The target is an amidase from Actinocatenispora comari, possibly a single domain of it.

Target sequence: MSVSYDLAVWEGDQPADGDAAQAAFERLAEAYLEFDGQGHAPRDRIRTYVEALVARHGDLADTASAPWAVGDLITEVHGPIVCLPITSAHAVAISADAARLASEMSLGCFDLQQGRTRSGIGKAGPTG

Starting binder sequence: SKLEELLSKLDPRAQKGFLFFIKQQLKHMPKEEAERILNDPDLFDKFVEFLYREFIEQRAMFQ

Predicted structure:
């Protein structure tokens, strides 16, 4: 069984620090991701973000080499938030690119495994 | 339980992260497989032990 590496990205103000990012993620997850039975329509900016990731890296529905653990990545978007399920083989490179794009688009970002933000406004590259 | 034992090794933020990690893996597998894991205590214990190792390795990944 392969597992995913999960990076959360959302519409809203970028958190000031890791504690604020975790709190924002928890509120959004409770409102949008823990809801059984029905999803919430993707909002515009998070949809554009996911479409950009699919354009850059492909979608599992179209190619087996795509870095996502599930097909039709857009189905992971609920309202203003997506929790990106990245395959373990691609975890380092794809999470870095996804976090960089999120920062460039002024989206909130939280790395669920590291327990911290990955955003770096002003230092969008993987320098540190 | 095994889950409680493993959670006790993590700080509170990591505990929340690990619980969400487990939910994500169950959500993304076939429902029949998830039900088998959730309904068999021995399978569930092995599953959470496996996920704990993966979670710890993922947290160390950016060293």
């Amino acid at each position: 069984m392969s597992v995913s590496y999960d990076l959360a990205v959302w519409e809203g103000d970028q958190p000031a620090d890791g504690d604020a990012a975790q709190a924002a993620f928890e509120r959004l997850a409770e409102a949008y991701l823990e809801f059984d039975g029905q999803g919430h329509a993707p909002r515009d900016r998070i949809r554009t973000y996911v479409e950009a990731l699919v354009a850059r890296h492909g979608d599992l529905a179209d190619t087996a080499s795509a870095p996502w653990a599930v097909g039709d990545l857009i189905t992971e978007v609920h309202g203003p938030i997506v929790c990106l399920p990245i395959t373990s083989a691609h975890a380092v490179a794809i999470s870095a690119d996804a976090a960089r794009l999120a920062s460039e688009m002024s989206l909130g970002c939280f790395d669920l495994q590291q327990g911290r933000t990955r955003s770096g406004i002003g230092k969008a590259g993987p320098t540190g | 339980s095994k889950l409680e034992e493993l959670l006790s090794k993590l700080d509170p933020r990591a505990q929340k992260g690990f619980l969400f990690f487990i939910k994500q893996q169950l959500k993304h597998m076939p429902k029949e497989e998830a039900e088998r894991i959730l309904n068999d205590p021995d399978l569930f214990d092995k599953f959470v032990e496996f996920l704990y190792r993966e979670f710890i390795e993922q947290r160390a990944m950016f060293q």

All structures and binding outcomes here are computational predictions, and none was measured in an assay.

## Candidate 1

Relative to the starting binder, lysine in place of Arg13, tryptophan in place of Phe20 and methionine in place of Phe62 strengthened the predicted interaction. In the binder's second helix, Trp20 kept the contacts with the target's Phe25, Cys83 and Leu112 and added Ala29 and Leu33. Lys13 retained only the salt bridge to the target's Asp19, while Met62, in the fourth helix, gave up the target's Arg118. The larger ring plausibly covered a hydrophobic patch better, but the three effects could not be separated. This design became the parent, the base for further replacements.

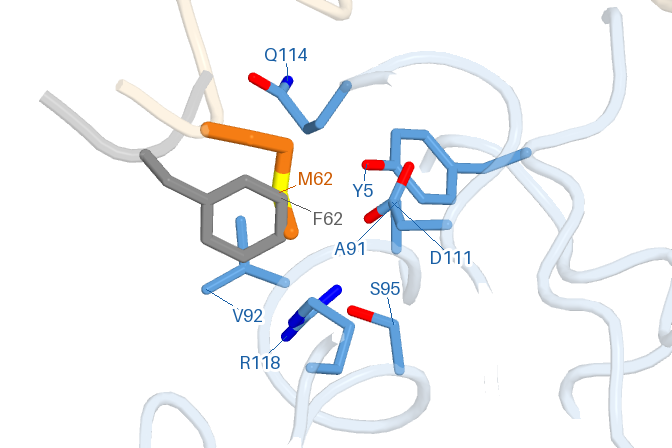
Methionine (orange) in place of Phe62 (gray), with target residues including Tyr5, Val92 and Arg118 in blue. These views use one predicted model apiece and draw its polar contacts as dashes; a bond that most other predictions lack is treated as absent in the text.

## Candidate 2

The binder with arginine in place of Gln24 was predicted to outbind the parent by a wide margin. Like glutamine, it lay against the target's Asp6 and Cys83, but it added salt bridges to Asp6 and Glu76 and a hydrogen bond to the Cys83 backbone. A long, positively charged side chain seemed well suited to this acidic spot, even though the binder's Lys27 lost its own bridge to Glu76. This became the new parent.

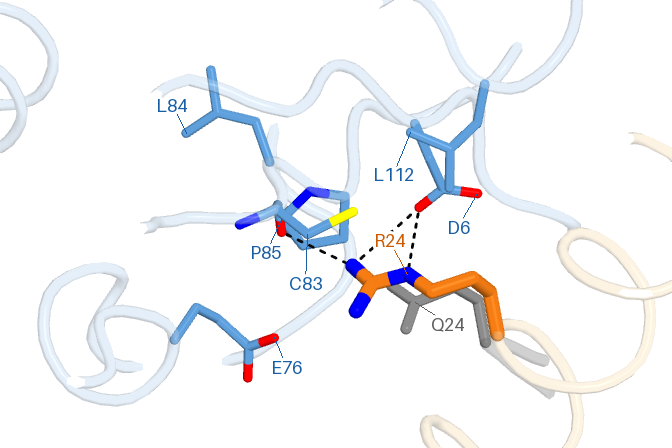
Arginine in place of Gln24, near the target's Asp6, Glu76 and Cys83.

## Candidate 3

Grafting on isoleucine in place of Gly17, leucine in place of Gln25 and isoleucine in place of Met62 greatly loosened the modelled grip. Ile17 gained contacts with the target's Gln22, Phe110 and Leu112. However, Leu25 could not make glutamine's hydrogen bonds to the target's Ser4, and Ile62 lost Val92 and Gln114. Those losses may have outweighed the added packing, and the parent stayed.

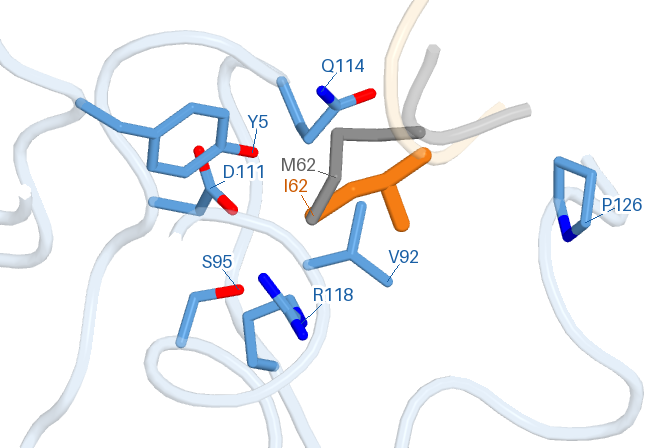
Isoleucine in place of Met62, with the target's Tyr5, Val92 and Gln114.

## Candidate 4

Arginine in place of each of Gln58, Met61 and Met62 was predicted to be strongly destabilizing for binding. Arg58 added a hydrogen bond to the target's Val3 backbone, but both methionine positions lost the target's Val92, and Arg62 also left Tyr5. Clustered charges were probably a poor match for this largely nonpolar surface. None was kept.

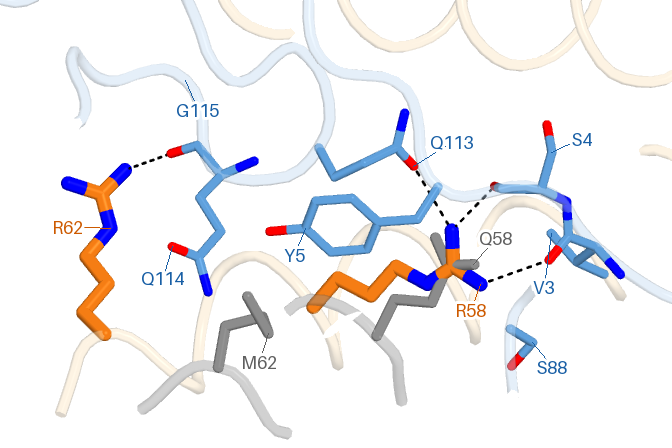
Arginine in place of Gln58 and Met62, near the target's Ser4, Tyr5 and Gln114.

## Candidate 5

Introducing leucine in place of Gln58 left predicted binding about the same. Hydrogen bonds to the target's Ser4 and Gln113 disappeared, while leucine stayed against Tyr5 and reached Ser88. Either those bonds contributed little or the packing compensated. The parent kept its glutamine.

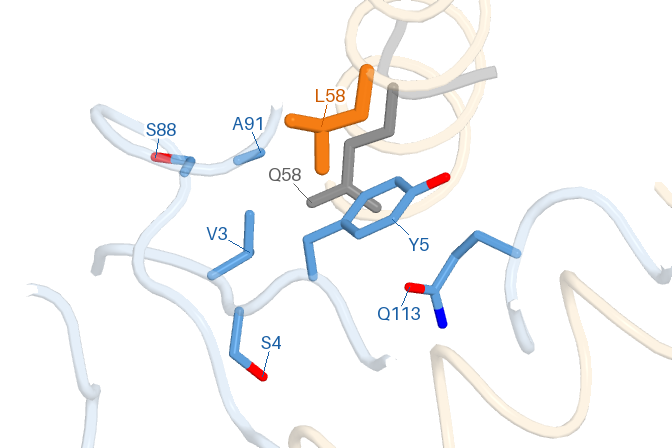
Leucine in place of Gln58, beside the target's Ser4, Tyr5, Ser88 and Gln113.

## Candidate 6

With leucine in place of Arg24, the binder's predicted engagement was impaired. Leucine still touched the target's Asp6 and Cys83, but both salt bridges and the backbone hydrogen bond were gone. Arginine's value therefore seemed to lie in its charged tip, and it was retained.

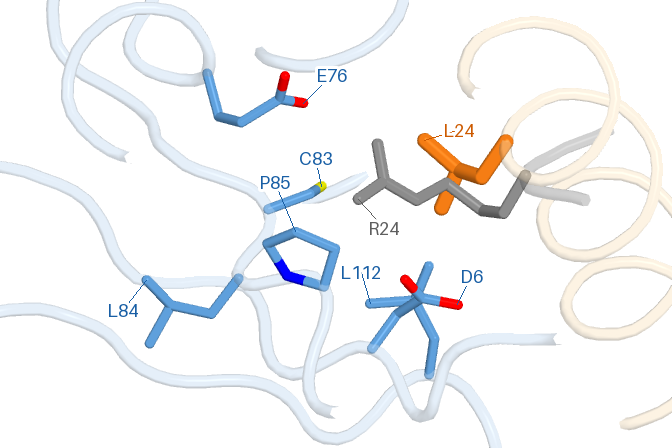
Leucine in place of Arg24, with the target's Asp6, Glu76 and Cys83.

## Candidate 7

Relative to the parent, leucine in place of Lys16, aspartate in place of Gln25 and methionine in place of Phe55 made the predicted interaction far weaker. The complex could not be modelled reliably, so the new contacts were unknown. The original side chains had supplied, respectively, a salt bridge to the target's Glu26, hydrogen bonds to Ser4 and packing against Gln113. All three were restored.

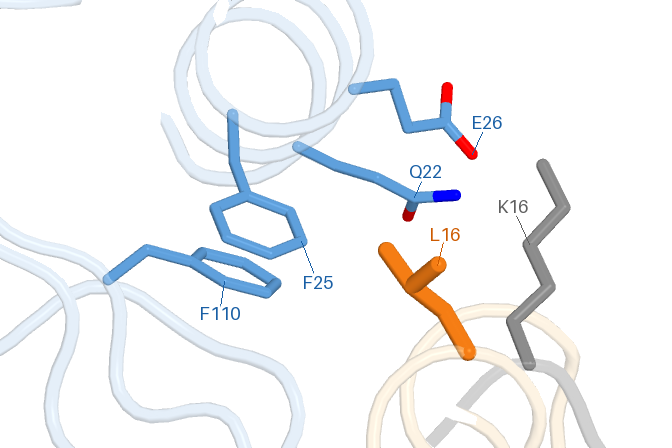
Leucine in place of Lys16, with the target's Gln22, Phe25 and Glu26, in an uncertain model.

## Candidate 8

The binder with threonine in place of Lys16 was predicted to underperform the parent. Short and uncharged, threonine only grazed the target's Gln22 and Glu26, where lysine had formed a salt bridge with the latter. That ion pair apparently mattered, and lysine stayed.

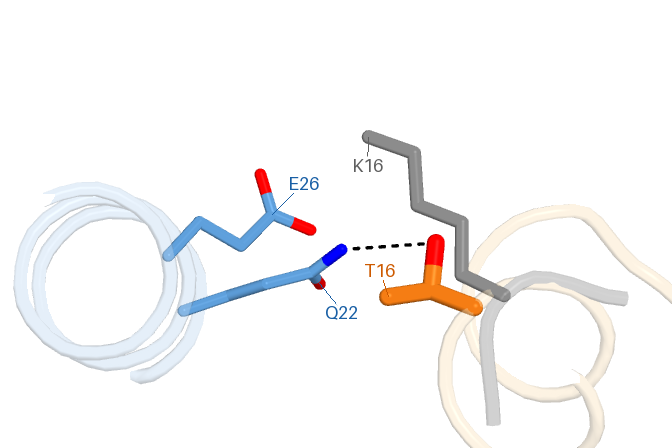
Threonine in place of Lys16, near the target's Gln22 and Glu26.

## Candidate 9

Grafting on phenylalanine in place of Trp20, glutamine in place of His28 and phenylalanine in place of Met62 sharply loosened the predicted grip. Phe20 exchanged the target's Ala29 for Glu34, and Gln28 lost Pro85 while gaining a hydrogen bond to Ser4. Phe62 regained the target's Arg118. Reduced ring packing at binder positions 20 and 28 was a possible cause, though neither was tested alone. The parent stood.

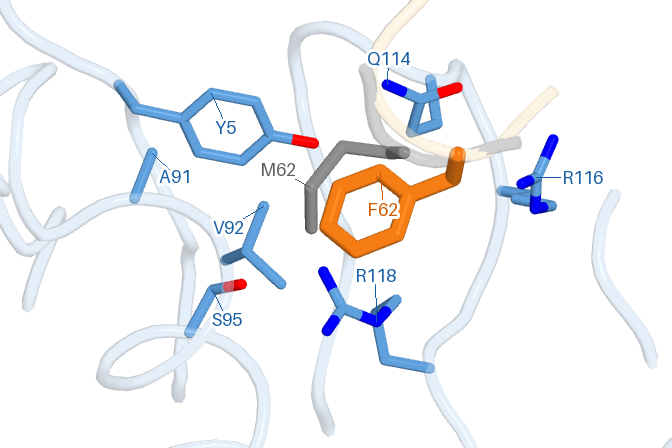
Phenylalanine in place of Met62, among the target's Tyr5, Val92, Gln114 and Arg118.

## Candidate 10

Arginine in place of Trp20, isoleucine in place of Lys23 and methionine in place of Gln25 were together computed to destabilize binding severely. Arg20 lost the target's Ala29 and brought a charge beside Phe25 and Leu112, while Ile23 made no lasting contact. Met25 kept the target's Val3 but not the Ser4 hydrogen bonds, and the binder's Arg24 lost its bridge to Glu76. Any of these could have contributed, and the set was dropped.

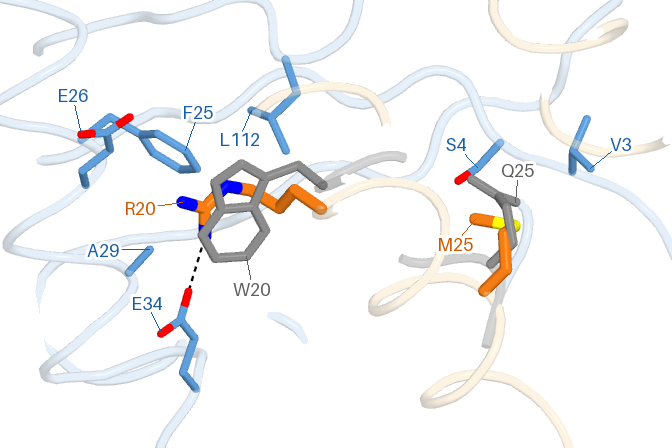
Arginine in place of Trp20 and methionine in place of Gln25, with the target's Val3, Ser4, Phe25 and Leu112.

## Candidate 11

Introducing valine in place of Phe21, leucine in place of Phe50 and phenylalanine in place of Gln58 lowered predicted binding greatly. Both smaller side chains lost the target's Val3, as did the binder's Gln25. Phe58 spread across the target's Tyr5, Ser88 and Ala91, which apparently could not make up for dismantling the packing around Val3. The parent was unchanged.

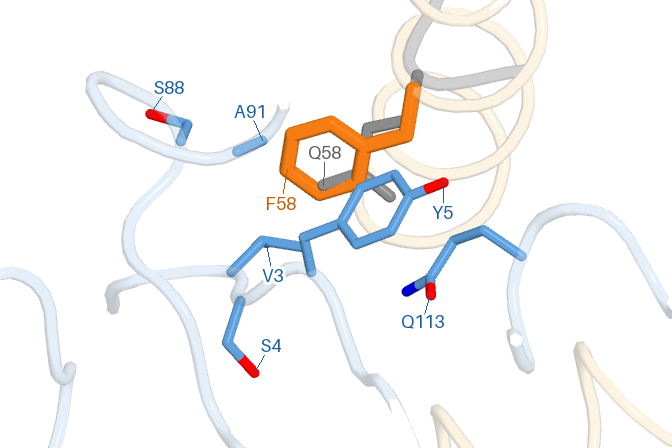
Phenylalanine in place of Gln58, near the target's Tyr5, Ser88 and Ala91.

## Candidate 12

When the binder took on threonine in place of both Gln25 and Leu51, and tryptophan in place of Gln58, its expected engagement was badly impaired. Trp58 touched the target's Val3, Ser4, Tyr5, Ser88 and Gln113, while Thr51 lost leucine's marginal contact with Val3. Neither Thr25 nor Trp58 kept the hydrogen bonds to the target's Ser4, which may explain why broader contact did not help. Nothing was carried forward.

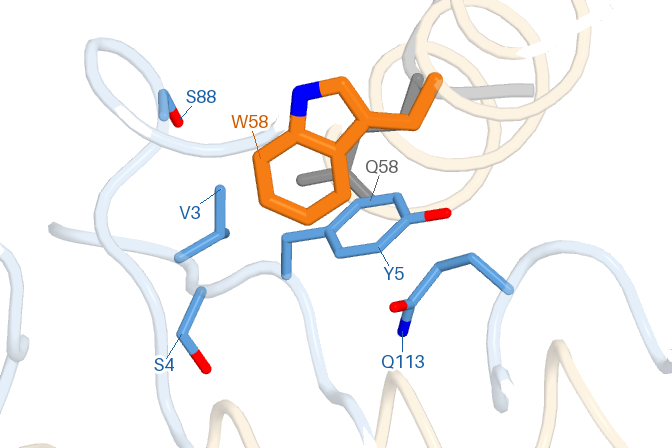
Tryptophan in place of Gln58, with the target's Val3, Ser4, Tyr5, Ser88 and Gln113.

## Candidate 13

Relative to the parent, tyrosine in place of Phe21 weakened the predicted interaction. The ring stayed against the target's Gln113 but lost Val3, suggesting that the added hydroxyl was awkward in this spot. Phenylalanine remained.

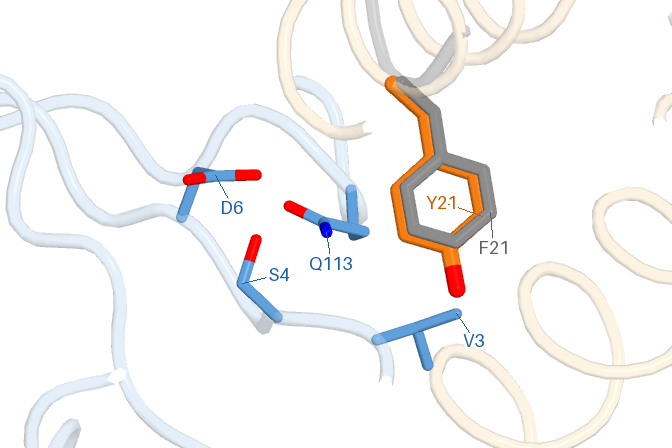
Tyrosine in place of Phe21, near the target's Val3 and Gln113.

## Candidate 14

The binder with asparagine in place of Phe55 fell short of the parent in predicted binding. Phenylalanine had rested against the target's Gln113, which the small polar amide scarcely reached. The ring's broad surface was probably what counted, and it was kept.

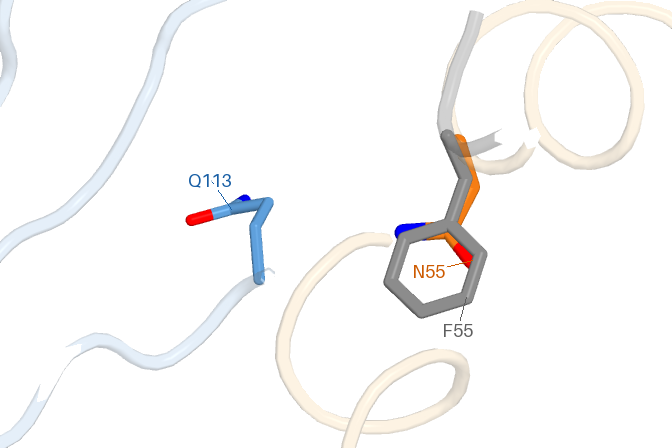
Asparagine in place of Phe55, beside the target's Gln113.

## Candidate 15

Grafting on alanine in place of both Gly17 and Phe21, and isoleucine in place of Met62, loosened the modelled grip. Ala17 made only glancing contacts, and Ile62 traded the target's Gln114 for Arg118. Ala21 lost the target's Val3, and the binder's Gln25 no longer bonded to Ser4, so the missing ring may also have unsettled its neighbour. The parent was retained.

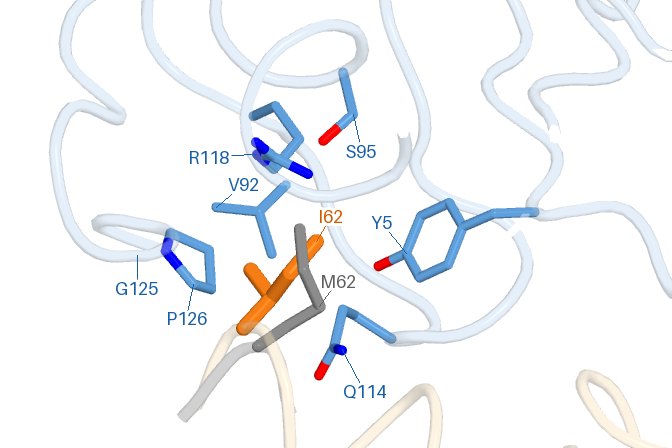
Isoleucine in place of Met62, with the target's Tyr5, Val92, Gln114 and Arg118.

## Candidate 16

Aspartate in place of Glu54 was predicted to destabilize binding. It kept the charge and still touched the target's Val3, so its own contacts did not explain the result. The binder's Phe50 did lose Val3, hinting at an indirect effect. Glutamate stayed.

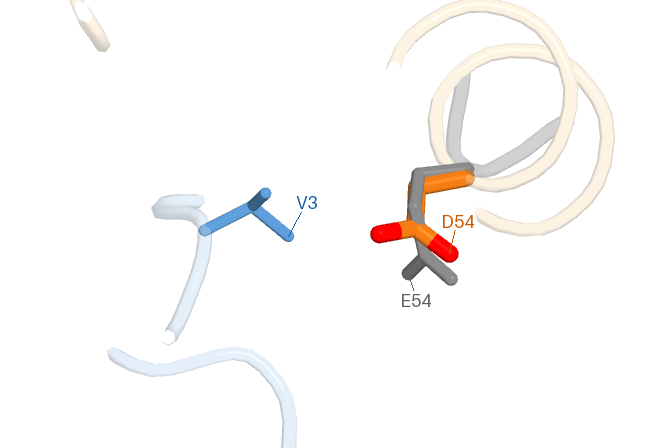
Aspartate in place of Glu54, next to the target's Val3.

## The final design

The best design was candidate 2, carrying Lys13, Trp20, Arg24 and Met62. It was predicted to bind far better than the starting binder, with a confidently modelled interface.

Final binder sequence: SKLEELLSKLDPKAQKGFLWFIKRQLKHMPKEEAERILNDPDLFDKFVEFLYREFIEQRAMMQ

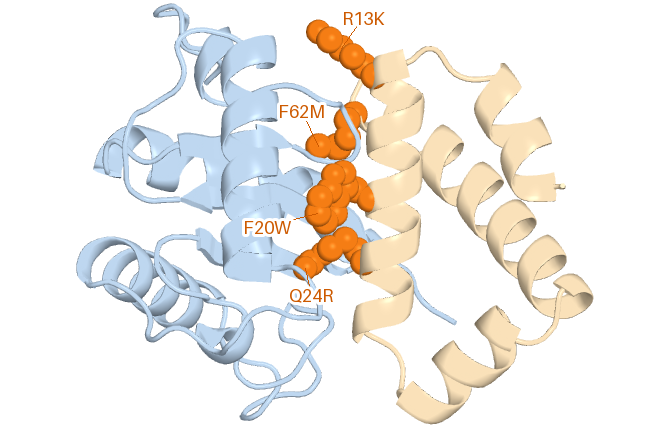
The final complex, with the target in pale blue, the binder in pale orange and the replaced side chains as orange spheres.

## What the target wants

The predictions most clearly favored arginine at binder position 24, bridging the target's Asp6 and Glu76, along with Lys16 opposite Glu26. They also favored the binder's Phe21 against the target's Val3 and Gln113, Phe55 against Gln113, and glutamate over aspartate at position 54. Single replacements supported each of these.

Evidence from combined replacements was less direct. It favored the binder's Trp20 on the target's Phe25, Ala29 and Leu112, Gln25 hydrogen bonded to Ser4, His28 against Val70 and Pro85, and Phe50 against Met1 and Val3. The binder's Met61 and Met62 appeared to suit the nonpolar surface around the target's Val92, while position 58 accepted glutamine or leucine.

The predictions argued against removing the positive charges at binder positions 16 and 24, shrinking or adding polarity to the rings around the target's Val3 and Gln113, and crowding arginines at the end of the fourth helix. Extra bulk at binder positions 17 or 58 never rescued a design that had lost contacts elsewhere.